Reading a nanobody interface, edit by edit

A phenylalanine on a helix, with an arginine for its neighbor, marks this site on a BRCT domain-containing protein from a Euryarchaeota archaeon. The binder is a nanobody. All structures and outcomes here come from computation, not measurement.

Target: MTHQASVRRARTQRTTRLTGFVVTWDVNSRDRAQSGRVRRFVYGDKTHVDGKLYTYPGFVHREGVRYLGQSVLFVTKGHLEALCGFLRSNGLVPVVTEAWLGRILRL

Starting nanobody: QLQLVESGGGLVQAGGSLRLSCTASGSTDEMGWFRQGPGKEREFVAVIWVFDGVTYYVDSVKGRFTISRDNAKNTLYLQMNSLKSEDTAVYYCAAKTFYRPSKFYWGKGTRVTVSS

Numbering runs sequentially along each chain, not by an antibody scheme. Every edit is made to the working design, the best nanobody so far.

Design 1. What happens on changing phenylalanine 51 to valine and phenylalanine 104 to isoleucine? The first ring rests against target Phe41, Gly85 and Phe86, the second against target Thr47 and Val49.

Prediction: The design comes out behind, with no reliable placement on the target. Smaller side chains may leave gaps at either patch.

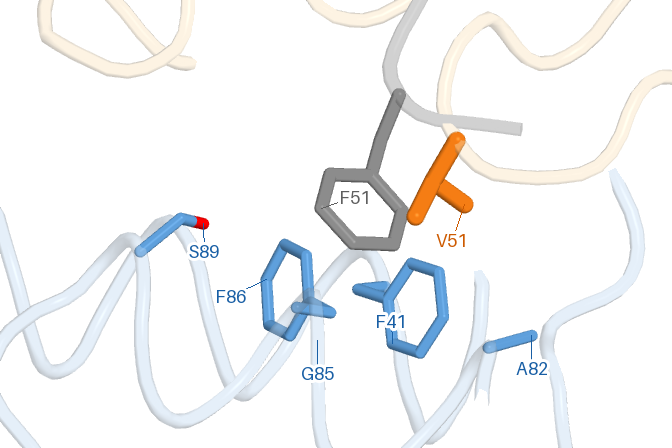
Phenylalanine 51 to valine near target Phe41 and Phe86, with the old side chain gray, the new orange and target residues blue. Throughout, dashed lines are the polar contacts of just the one model drawn; the text follows the consensus of the predictions, so the two can differ.

Design 2. What about aspartate 52 to glycine with tyrosine 56 to serine? The aspartate touches target Phe41 and forms a salt bridge with target Arg62, while the tyrosine lies against target Pro57.

Prediction: This pair falls behind, and its position is uncertain. Losing the charge pair, the ring or both could be responsible.

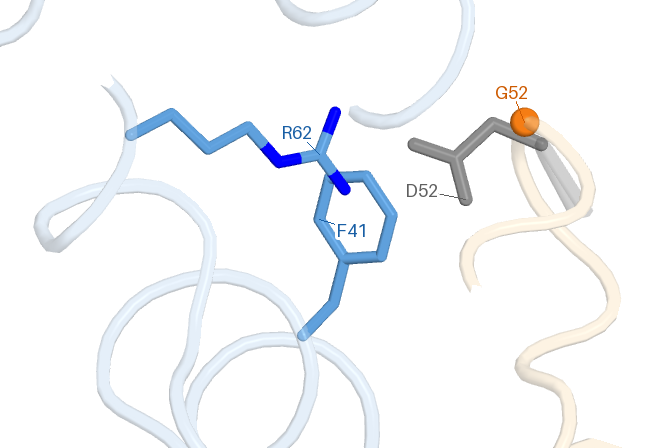
Aspartate 52 to glycine, overlaid on the earlier pose, with target Phe41 and Arg62.

Design 3. How does aspartate 52 to phenylalanine fare, beside the same target Phe41 and Arg62?

Prediction: It trails the working design and cannot be placed confidently. A neutral ring probably cannot make up for the salt bridge.

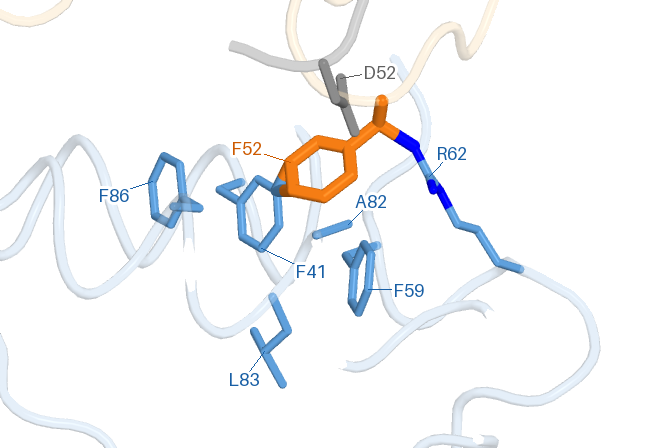
Aspartate 52 to phenylalanine among target Phe41, Phe59 and Arg62.

Design 4. What follows from tryptophan 49 to valine? The tryptophan contacts target Arg40, Phe41 and Asp45.

Prediction: Valine comes out behind, without a dependable pose. It may be too short to reach this surface.

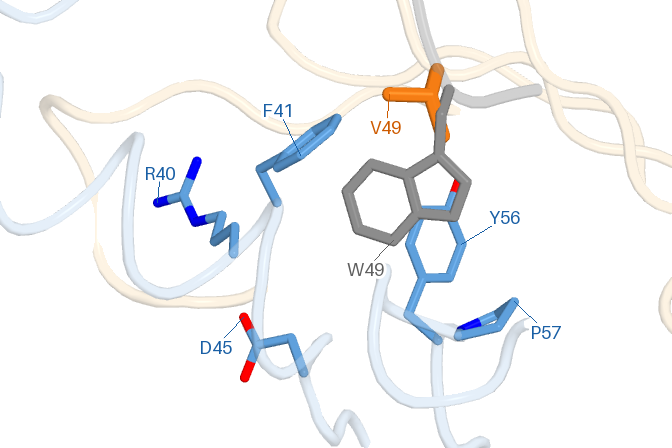
Tryptophan 49 to valine beside target Arg40, Phe41 and Asp45.

Design 5. What does glutamate 30 to methionine do? The glutamate pairs with target Arg40 and sits near the negative target Asp45.

Prediction: It comes out far ahead and becomes the working design. Methionine settles against target Tyr56, and binder Trp49 gains a hydrogen bond to the backbone of target Pro57. Relief of charge repulsion and new nonpolar contact likely outweigh the lost salt bridge.

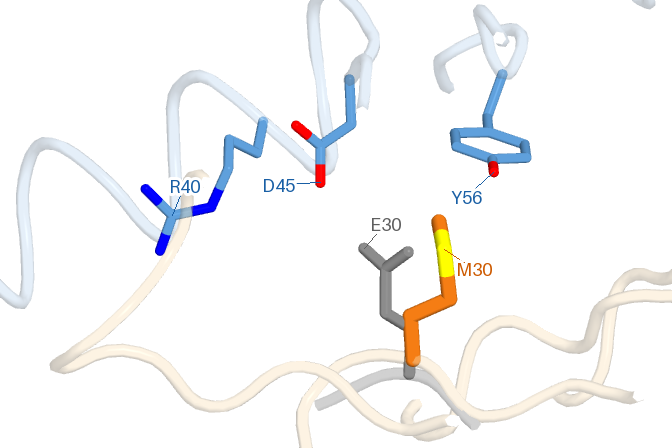
Glutamate 30 to methionine with target Arg40, Asp45 and Tyr56.

Design 6. What of tryptophan 49 to isoleucine with proline 101 to glycine? Besides its new hydrogen bond, the tryptophan touches target Arg40 and Phe41; the proline grazes that arginine.

Prediction: The pair moves ahead, and both edits carry forward. Isoleucine keeps the contact with target Phe41, and glycine still grazes the arginine. Binder Tyr99 and the backbone of binder Ser102 gain hydrogen bonds to target Arg37 and Thr47, respectively. Glycine may let this loop settle, though neither edit is tested alone.

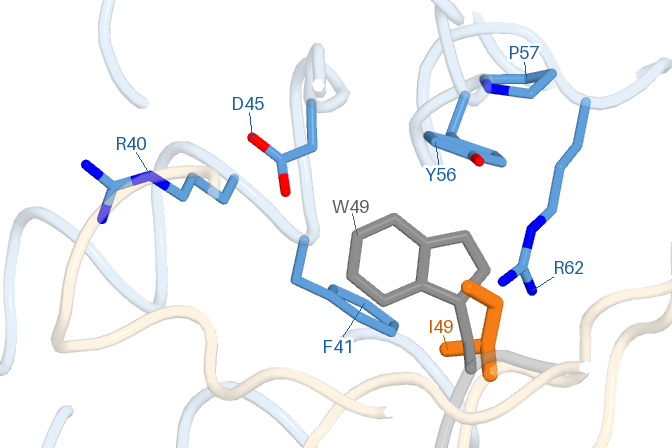
Tryptophan 49 to isoleucine near target Arg40, Phe41 and Pro57.

Design 7. How do tyrosine 99 to alanine and glycine 101 to proline compare? The tyrosine covers target Ala33 and Arg37, hydrogen bonding to the latter; the glycine brushes target Arg40.

Prediction: They land far behind. Neither new residue holds a steady contact, and binder Asp29 switches its salt bridge from target Arg37 to Arg40. A stiffer loop with fewer contacts may be the cause.

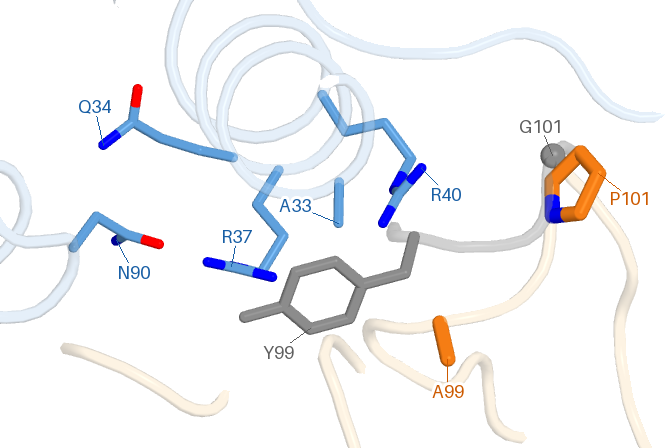
Tyrosine 99 to alanine and glycine 101 to proline, with target Ala33, Arg37 and Arg40.

Design 8. What comes of aspartate 52 to serine with glycine 101 to isoleucine? The aspartate pairs with target Arg62, and the glycine only skims target Arg40.

Prediction: The design drops far behind and has no trustworthy pose. Serine gives up the charge, and isoleucine may crowd the loop; their effects cannot be separated.

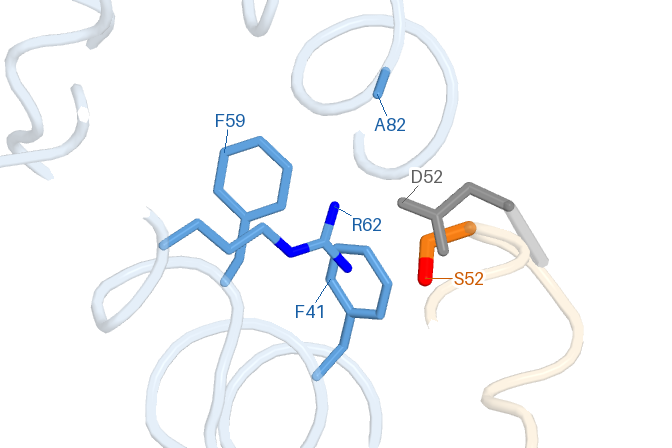
Aspartate 52 to serine, overlaid on the earlier pose, near target Phe41 and Arg62.

Design 9. What is the effect of valine 54 to glutamate? The valine leans on target Arg62.

Prediction: It comes out about level, so the working design stays. Glutamate touches the same arginine without forming a salt bridge, which may be why little changes.

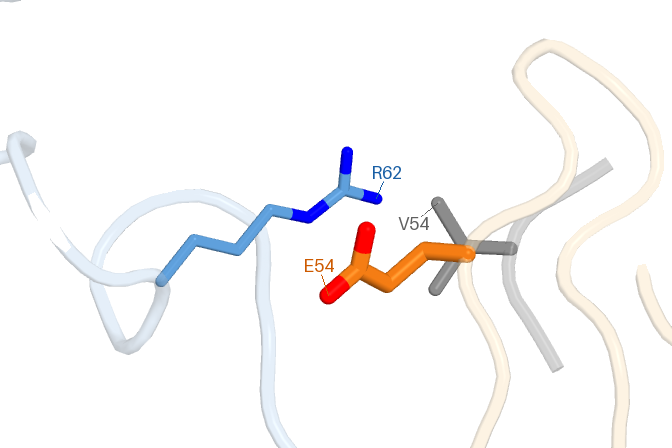
Valine 54 to glutamate beside target Arg62.

Design 10. Where does aspartate 52 to tyrosine land? The aspartate's partner is still target Arg62.

Prediction: It finishes behind. Tyrosine reaches target Phe41, Phe59, Arg62 and Ala82, but binder Ile49 loses its contact with target Phe41. The salt bridge seems worth more than broad ring contact.

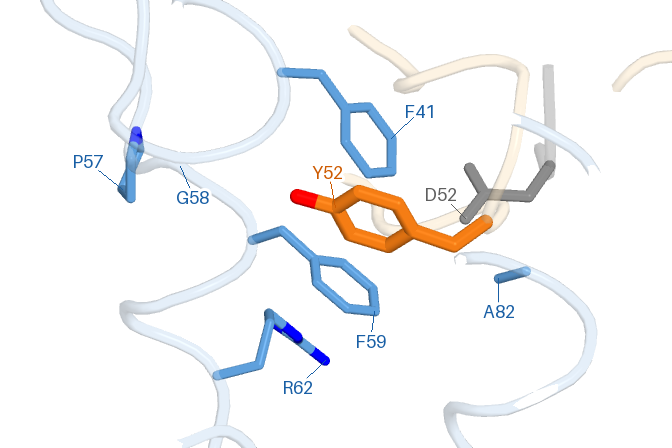
Aspartate 52 to tyrosine among target Phe41, Phe59, Arg62 and Ala82.

Design 11. What about serine 102 to threonine? The serine's backbone hydrogen bonds to target Thr47.

Prediction: The two roughly tie, and serine stays. That bond survives, presumably because it needs no side-chain atoms, although binder Tyr99 loses its hydrogen bond to target Arg37.

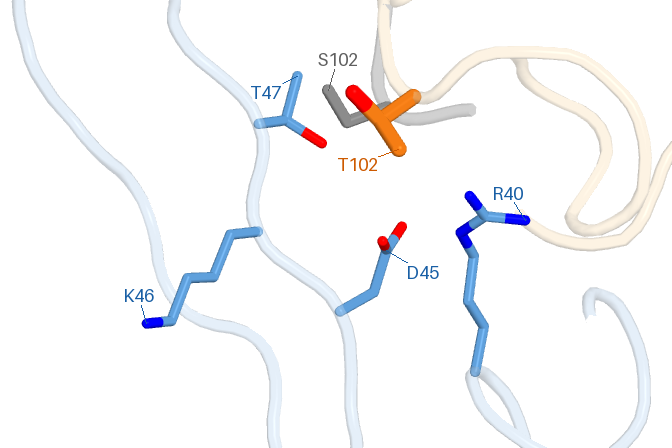
Serine 102 to threonine near target Lys46 and Thr47.

Design 12. How do tyrosine 99 to proline and serine 102 to asparagine fare? The tyrosine meets target Ala33 and Arg37, the serine target Thr47.

Prediction: Together they come out behind. Proline keeps both neighbors and asparagine touches target Lys46, but both positions lose their hydrogen bonds, perhaps because the loop changes shape.

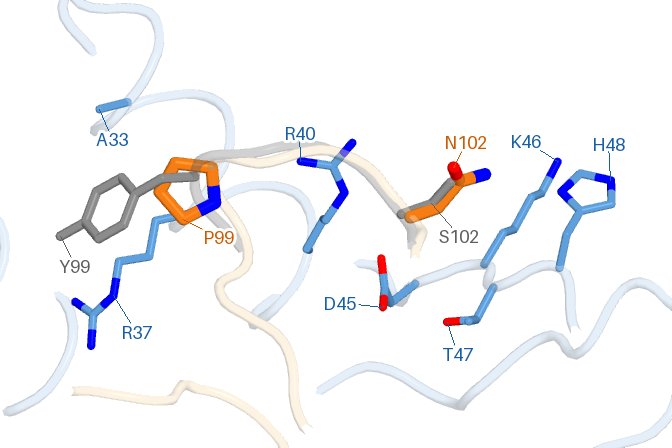
Tyrosine 99 to proline and serine 102 to asparagine, with target Ala33, Arg37, Lys46 and Thr47.

Design 13. What follows from lysine 96 to threonine with phenylalanine 104 to threonine? The lysine pairs with target Asp45 and hydrogen bonds to target Thr47; the ring covers target Thr47, Val49 and Tyr56.

Prediction: This design slips behind. Binder Thr96 has no lasting contact, and binder Thr104 just reaches target Thr47. Both are probably too short for these strand residues.

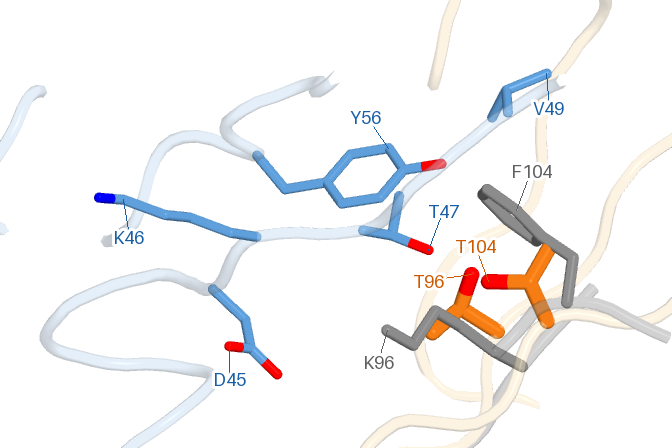
Lysine 96 and phenylalanine 104, each to threonine, near target Asp45, Thr47, Val49 and Tyr56.

Design 14. What of phenylalanine 51 to serine with lysine 96 to arginine? The ring sits among target Phe41, Ala82, Gly85 and Phe86; the lysine engages target Asp45 and Thr47.

Prediction: The result is far behind, and the pose shifts. Serine hydrogen bonds to target Arg40, while the new arginine keeps the salt bridge but lies near that same positive residue. Lost nonpolar packing and charge repulsion could both contribute.

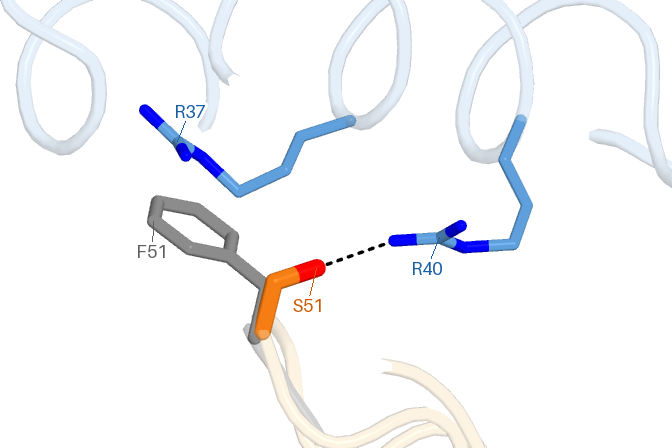
Phenylalanine 51 to serine, with the old binder overlaid on the new pose, near target Arg37 and Arg40.

Design 15. What does methionine 30 to valine do? The methionine rests on target Tyr56.

Prediction: Valine ends up behind. It makes no stable contact, and binder Val47 also loses touch with target Tyr56. Reach appears to matter as well as nonpolar character.

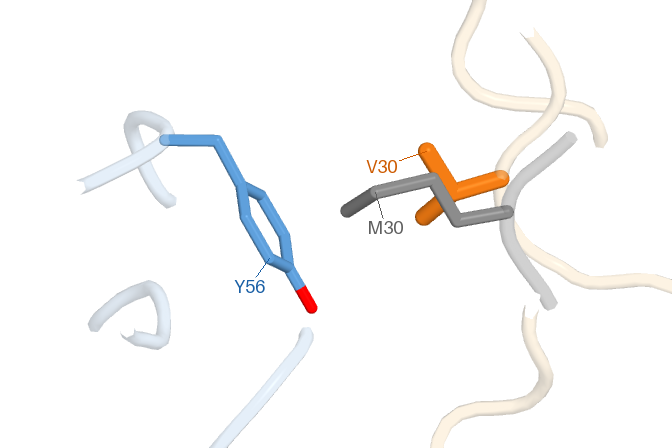
Methionine 30 to valine beside target Tyr56.

Design 16. How does valine 54 to glutamate combine with tyrosine 99 to serine? The valine touches target Arg62, the tyrosine target Ala33 and Arg37.

Prediction: The pair comes out ahead and becomes the working design. Glutamate stays against target Arg62, serine touches only target Ala33, and binder Asp52 regains contact with target Phe41. Since glutamate alone is level, the gain likely comes from serine or the combination; the contacts do not clearly explain it.

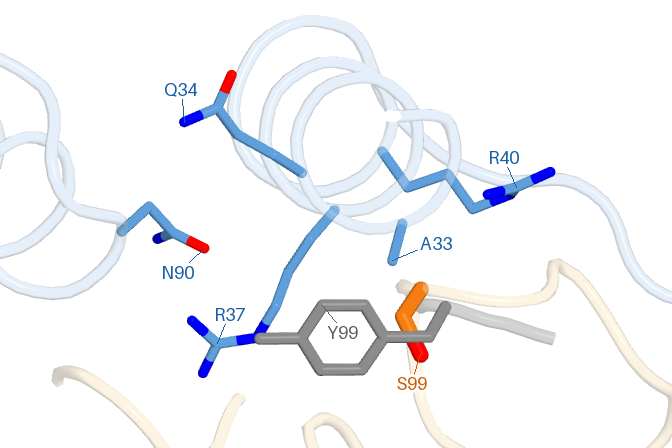
Tyrosine 99 to serine near target Ala33 and Arg37.

Design 17. What happens with methionine 30 to lysine and phenylalanine 51 to valine? The methionine contacts target Tyr56, the ring target Phe41, Gly85 and Phe86.

Prediction: They fall far behind, with no reliable placement. Two nonpolar contacts are probably disturbed at once.

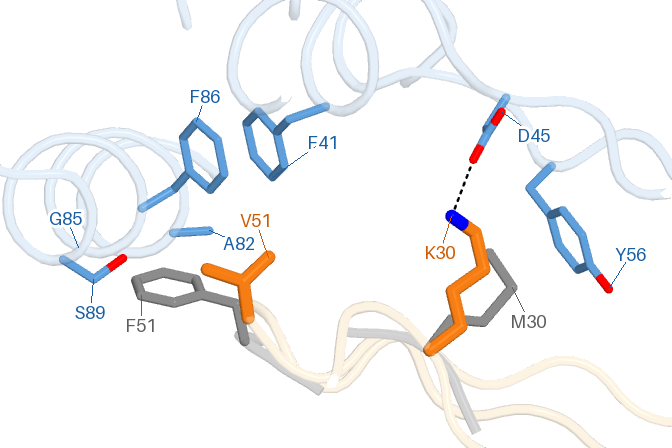
Methionine 30 to lysine and phenylalanine 51 to valine, with target Phe41, Tyr56 and Phe86.

Design 16 is the best overall, far ahead of the start in the prediction, with a confidently modelled interface. Its edits leave the binder with Met30, Ile49, Glu54, Ser99 and Gly101.

Final nanobody: QLQLVESGGGLVQAGGSLRLSCTASGSTDMMGWFRQGPGKEREFVAVIIVFDGETYYVDSVKGRFTISRDNAKNTLYLQMNSLKSEDTAVYYCAAKTFSRGSKFYWGKGTRVTVSS

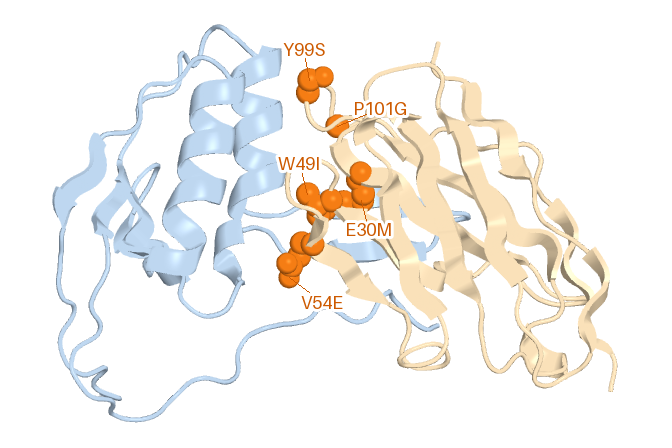
The final complex, target pale blue and binder pale orange, with side chains that differ from the start as orange spheres.

For this target, the predictions favor nonpolar contacts bordered by matched charges. At binder position 30 they prefer a long, neutral side chain reaching target Tyr56, and at 52 an aspartate facing target Arg62. Binder Ile49 and Phe51 meet target Phe41, while binder Phe104 covers the strands and binder Lys96 pairs with target Asp45. Support for those two binder rings, that lysine and the small binder Ser99 and Gly101 comes only from paired edits. The unedited binder Phe34, Phe44, Phe98 and Trp106 add aromatic contact, and binder Asp29, Glu41 and Arg42 add salt bridges.

In the binder, the predictions disfavor glutamate at 30, valine at 30 or 49, and aromatic rings at 52. Every design that shrinks binder Phe51 or replaces binder Gly101 also comes out behind.